# Side-chain replacements in an antibody Fv against a C40 family peptidase

The target is a C40 family peptidase from Clostridium.

Target sequence: MTSDNIIAYASGFLGTRYVWGGTSPDPGFDCSGFVQYVYEHFGVHIGRTTYDQIKDGTEVSLDKLKPGDLVFFGTKQDPHHVGMYIGFGAYIHAPHTGDFIKVSPLNRSDYLTARRVM

Starting Fv, numbered sequentially along each chain (H: marks heavy-chain residues, L: light-chain residues, and target residues have no prefix): VH: EVQLVQSGAEVKKPGESLKISCKGSGYNFEDYRIGWVRQMPGEGLEWLGIIDPYSSSAKYSPSFQGQVTISVDKSINTAYLHWSSLKASDTAMYFCARLSDLEDEDGGYYAVFDPWGQGTLVTVSS VL: EIQMTQSPSTLSASVGDRVTITCRASQSVYLKLAWYQQKPGKAPKLLIYKASSLHSGVPSRFSASGSGTEFTLTISGLQPDDFATYYCQQDLEAPLAFGQGTKVEIK

All structures and effects are computed rather than measured, with each effect drawn from a comparison of predicted interfaces.

## 1. L:Y30T

L:Y30T replaces a CDR-L1 tyrosine that rests against target Y51. Introducing it is predicted to lower binding relative to the template, the best design so far. The variant cannot be placed reliably on the target, possibly because threonine is too small to reproduce the contact between aromatic rings.

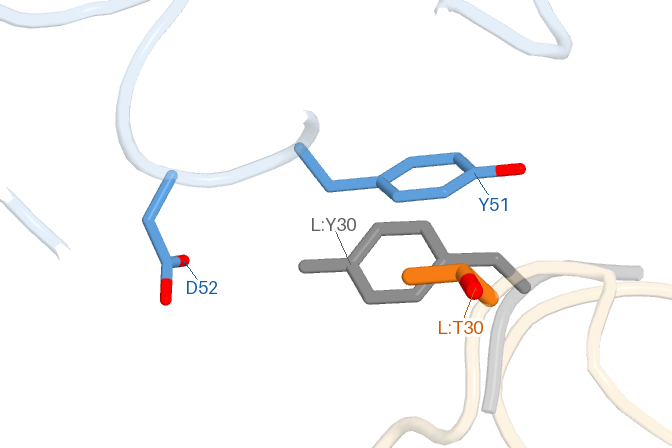
L:Y30T near target Y51 and D52, with the old side chain gray, the new one orange and target residues blue. Only one of the repeated predictions is pictured each time, with dashes for its possible hydrogen bonds; the discussion ignores those that don't recur across predictions.

## 2. H:D101T/H:G107S

In CDR-H3, H:D101 hydrogen-bonds to T97, including its backbone, while H:G107 grazes H80 and R108. Assuming the binder acquires H:D101T/H:G107S, the complex is expected to be less stable. No dependable binding mode emerges. Loss of the carboxylate facing T97 is a plausible cause, but the two effects cannot be separated.

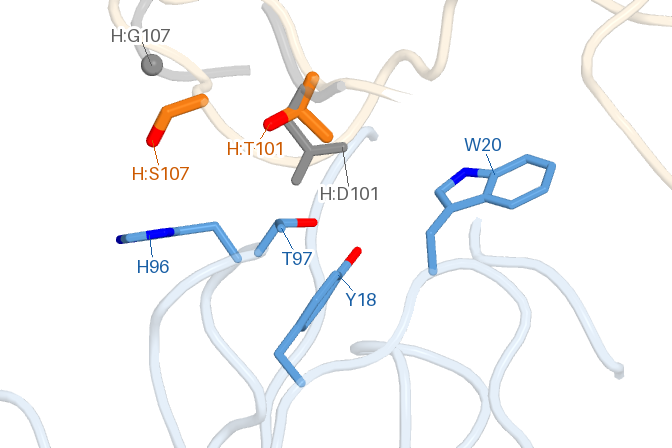
H:D101T/H:G107S with target Y18, W20, H96 and T97.

## 3. L:D91L

L:D91L replaces a CDR-L3 aspartate in marginal contact with W20. It leaves the Fv a stronger predicted binder and enters the template. Leucine makes equally little contact with W20, while elsewhere H:D104 no longer lies near the like-charged D78. The gain may reflect less repulsion there, or the removal of a charge beside a hydrophobic ring.

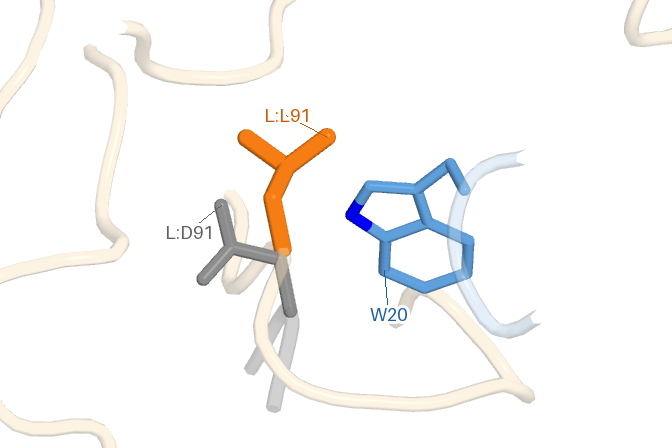
L:D91L beside target W20.

## 4. H:Y109P

H:Y109 in CDR-H3 lies against target H96. After H:Y109P, the predicted affinity is lower, and the template keeps tyrosine. Proline still contacts H96, so the cost may come from its smaller surface or its constraint on the loop backbone.

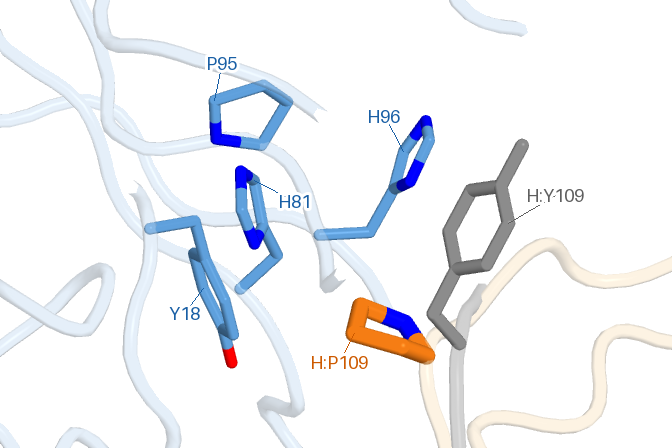
H:Y109P with target Y18, H81, P95 and H96.

## 5. H:D52N/H:A111S

H:D52 in CDR-H2 forms a salt bridge with R17, and H:A111 in CDR-H3 sits against W20. Introducing H:D52N/H:A111S is predicted to lower binding sharply. The placement of this variant is uncertain. Asparagine removes the charge paired with R17, and serine puts a hydroxyl at a nonpolar contact, so either could be responsible.

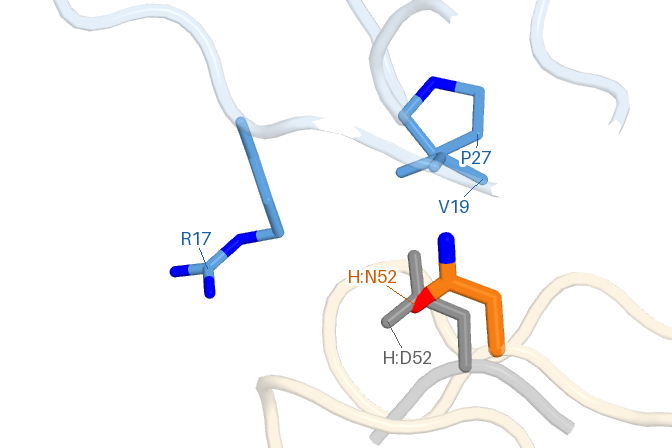
H:D52N with target R17, V19 and P27.

## 6. H:G108L

H:G108 in CDR-H3 lightly brushes H80, R108 and D110. With H:G108L, the complex is expected to be far less stable. No reliable arrangement is available to explain this, but the loop may need glycine's flexibility or lack room for a branched side chain.

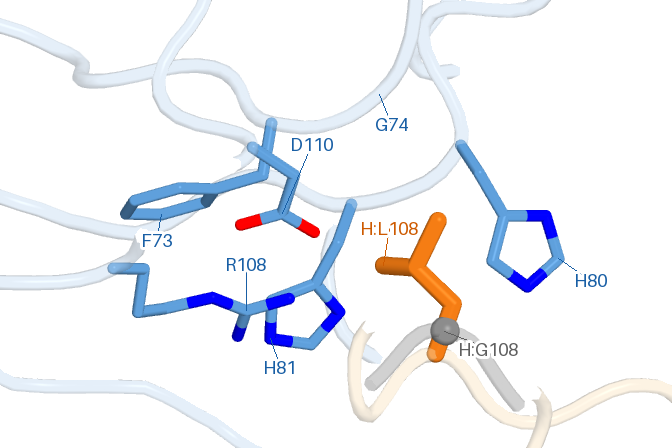
H:G108L among target residues including H80, R108 and D110.

## 7. H:S100N

H:S100N alters a CDR-H3 serine that has no consistent contact with the target. It leaves the Fv an equally good binder in the prediction and is not retained. Asparagine finds no lasting partner either, which probably explains the neutral result.

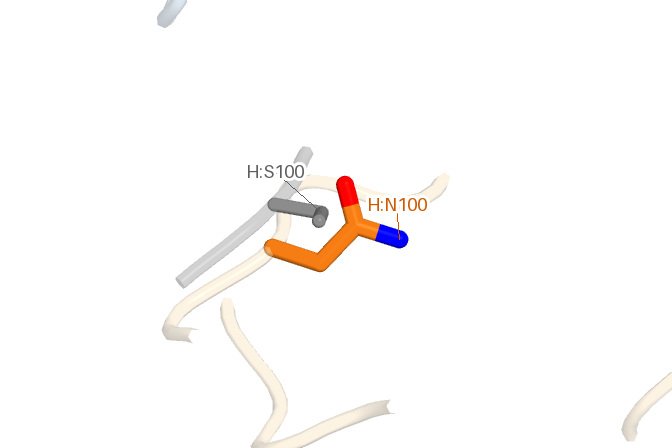
H:S100N, with no target residue near enough to be drawn.

## 8. H:G107Y

In the current template, H:G107 makes a backbone hydrogen bond to R108. After H:G107Y, the computed affinity is about the same, and the template is unchanged. Tyrosine meets D110 instead, and H:Y110 loses its packing against H80. The new contact may roughly offset the lost ones.

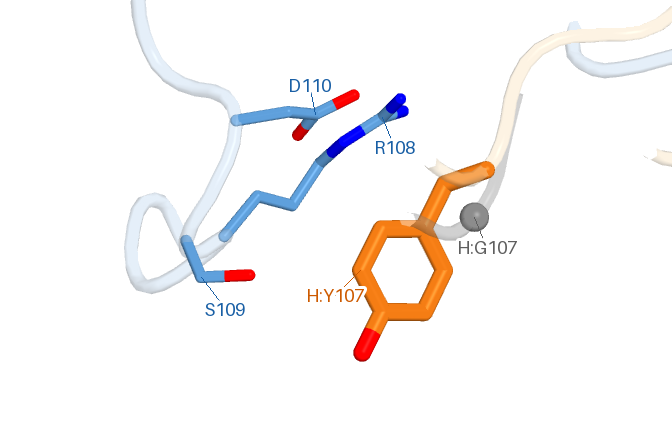
H:G107Y with target R108, S109 and D110.

## 9. H:D101E

H:D101E lengthens the acidic side chain that lies against T97 and hydrogen-bonds to it. Introducing it is predicted to raise binding, and it joins L:D91L in the template. Glutamate keeps the same contacts, including the bond to the T97 backbone, so these alone do not explain the gain. Its extra methylene may let the carboxylate reach T97 with better geometry.

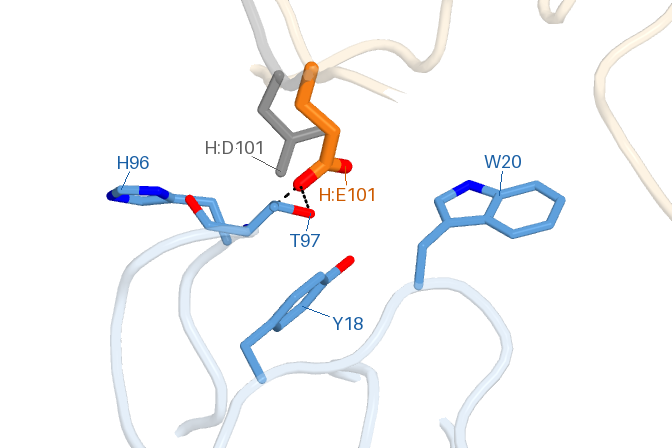
H:D101E with target Y18, W20, H96 and T97.

## 10. H:D31V

H:D31 in CDR-H1 only skims R17, T97 and G98. Assuming the binder acquires H:D31V, the modelled complex is about as stable as before, and the template keeps aspartate. Valine is just as loosely engaged, suggesting that the charge here contributes little.

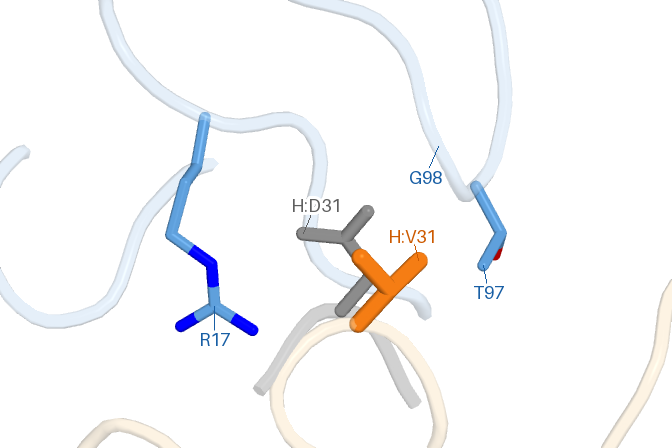
H:D31V near target R17, T97 and G98.

## 11. L:Y30S

L:Y30S removes the CDR-L1 ring that rests on Y51. It leaves the Fv a much weaker predicted binder. Serine makes only glancing contact with Y51, Q77 and D78. Together with L:Y30T, this suggests that a small hydroxyl-bearing side chain cannot stand in for tyrosine's broad surface.

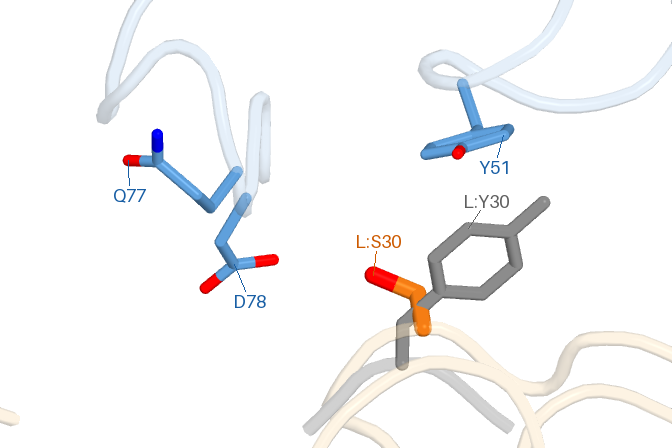
L:Y30S with target Y51, Q77 and D78.

## 12. H:Y32T/H:Y110H

H:Y32 in CDR-H1 leans on T97, while H:Y110 in CDR-H3 hydrogen-bonds to D78 and packs against H80. After H:Y32T/H:Y110H, the predicted affinity is lower. Both new residues scarcely reach those partners. L:K50 gains a salt bridge with D78, but H:D104 approaches the same acidic residue, and H:Y109 loses a hydrogen bond to H96. The losses appear to outweigh the new bridge, though neither replacement is tested alone.

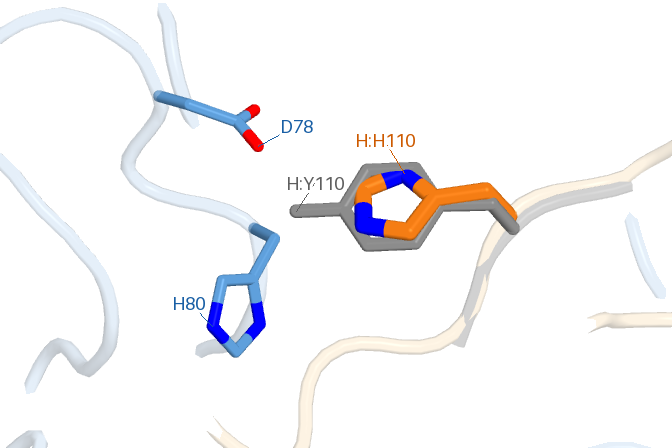
H:Y110H with target D78 and H80.

## 13. H:Y32S

H:Y32S changes only the tyrosine that leans on T97. Introducing it is predicted to leave binding essentially intact, and it is not carried forward. Serine hardly contacts T97, and H:Y110 loses its packing on H80. Meanwhile, H:D106 gains a backbone hydrogen bond to H80 and nears the like-charged D78. The ring at H:32 thus seems dispensable, which points toward H:Y110H as the liability in variant 12 without proving it.

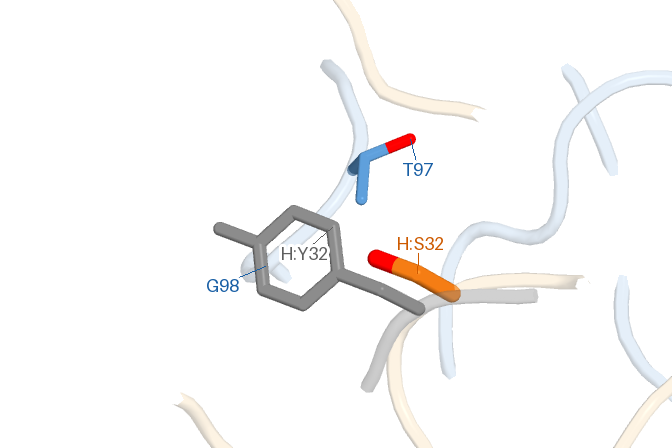
H:Y32S near target T97 and G98.

## 14. H:D31Q/H:D52M

H:D31 lies at the fringe of R17, T97 and G98, and H:D52 holds the salt bridge to R17. With H:D31Q/H:D52M, the complex is expected to be less stable. The Fv docks differently, with H:Q31 hydrogen-bonded to N5 and H:M52 against D4, I7 and A8. Since H:31 tolerates valine, loss of the salt bridge is the likelier cause, although it is not isolated.

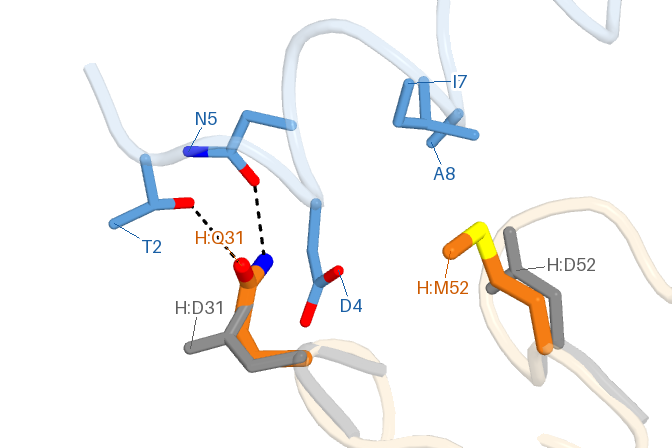
H:D31Q/H:D52M with target T2, D4, N5, I7 and A8, the old binder superimposed on the new pose.

## 15. H:R33Q/H:Y54P

In the template, H:R33 in CDR-H1 makes only faint contact with V19, W20 and P27, and H:Y54 in CDR-H2 lies against R17. H:R33Q/H:Y54P leaves the Fv a much stronger predicted binder, and both replacements enter the template. Glutamine hydrogen-bonds to the W20 backbone, and proline keeps the contact with R17. H:D106 gains a backbone hydrogen bond to H80 while nearing the like-charged D78. H:Y109 loses its hydrogen bond to H96, and H:Y110 its packing on H80.

A neutral amide may suit the surface around R17 better than another positive charge, and proline may stiffen CDR-H2. The share due to each is unknown.

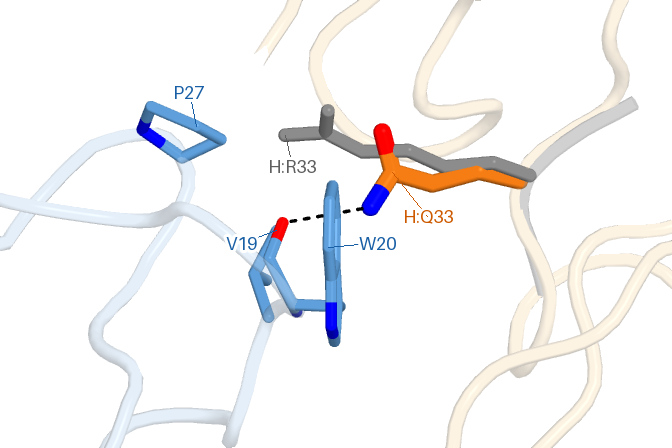
H:R33Q with target V19, W20 and P27.

## 16. H:Y109R/L:Y30W

H:Y109 and L:Y30 rest against H96 and Y51, respectively. After H:Y109R/L:Y30W, the computed affinity is far lower. Both contacts persist, and tryptophan also reaches Q77. However, H:E30 loses its backbone hydrogen bond to R17, H:E101 loses contact with Y18, and H:D104 takes the place of H:D106 near D78. The added charge or the larger ring may shift the wider interface.

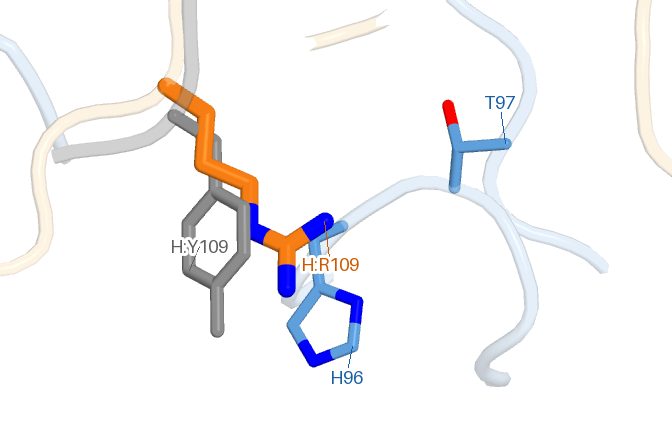
H:Y109R with target H96 and T97.

## Final design and target preferences

The best design is variant 15, which carries H:R33Q/H:Y54P/H:D101E/L:D91L. It is predicted to bind far better than the starting Fv, and its interface is modelled with confidence.

Final sequence: VH: EVQLVQSGAEVKKPGESLKISCKGSGYNFEDYQIGWVRQMPGEGLEWLGIIDPPSSSAKYSPSFQGQVTISVDKSINTAYLHWSSLKASDTAMYFCARLSELEDEDGGYYAVFDPWGQGTLVTVSS VL: EIQMTQSPSTLSASVGDRVTITCRASQSVYLKLAWYQQKPGKAPKLLIYKASSLHSGVPSRFSASGSGTEFTLTISGLQPDDFATYYCQQLLEAPLAFGQGTKVEIK

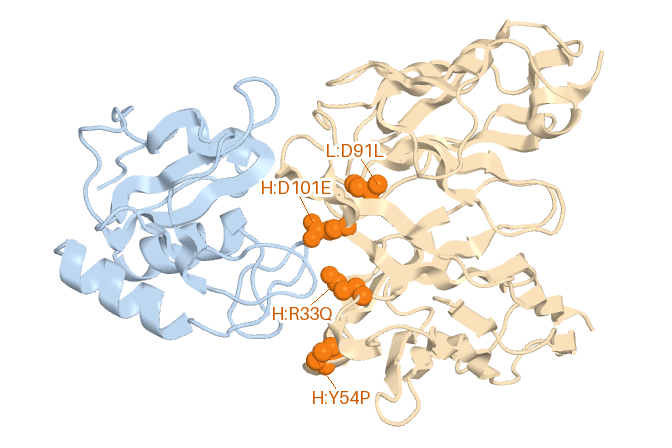
The final complex, with the target pale blue, the binder pale orange and side chains that differ from the start as orange spheres.

Around target R17, W20 and P27, the predictions favor aspartate at H:52 for the salt bridge, along with the pairing of glutamine at H:33 and proline at H:54. The W20 side chain appears to prefer nonpolar neighbors: H:L99, H:A111 and L:L96 lie against it, and leucine is preferred to aspartate nearby at L:91. At T97, they favor a hydrogen-bonding carboxylate with the reach of glutamate at H:101. Tyrosine is the preferred residue among those tried at L:30 against Y51, at H:109 against H96 and, less certainly, at H:110 beside D78.

The predictions disfavor small polar residues at L:30, proline at H:109, leucine in place of H:G108 and the combination H:Y109R/L:Y30W. Both variants that remove the H:D52 charge also fare worse. Keeping H:D104 away from D78 may help, although a similar approach by H:D106 is tolerated. H:31, H:32, H:100 and H:107 each accept a single replacement with little predicted effect, so they appear to offer more freedom.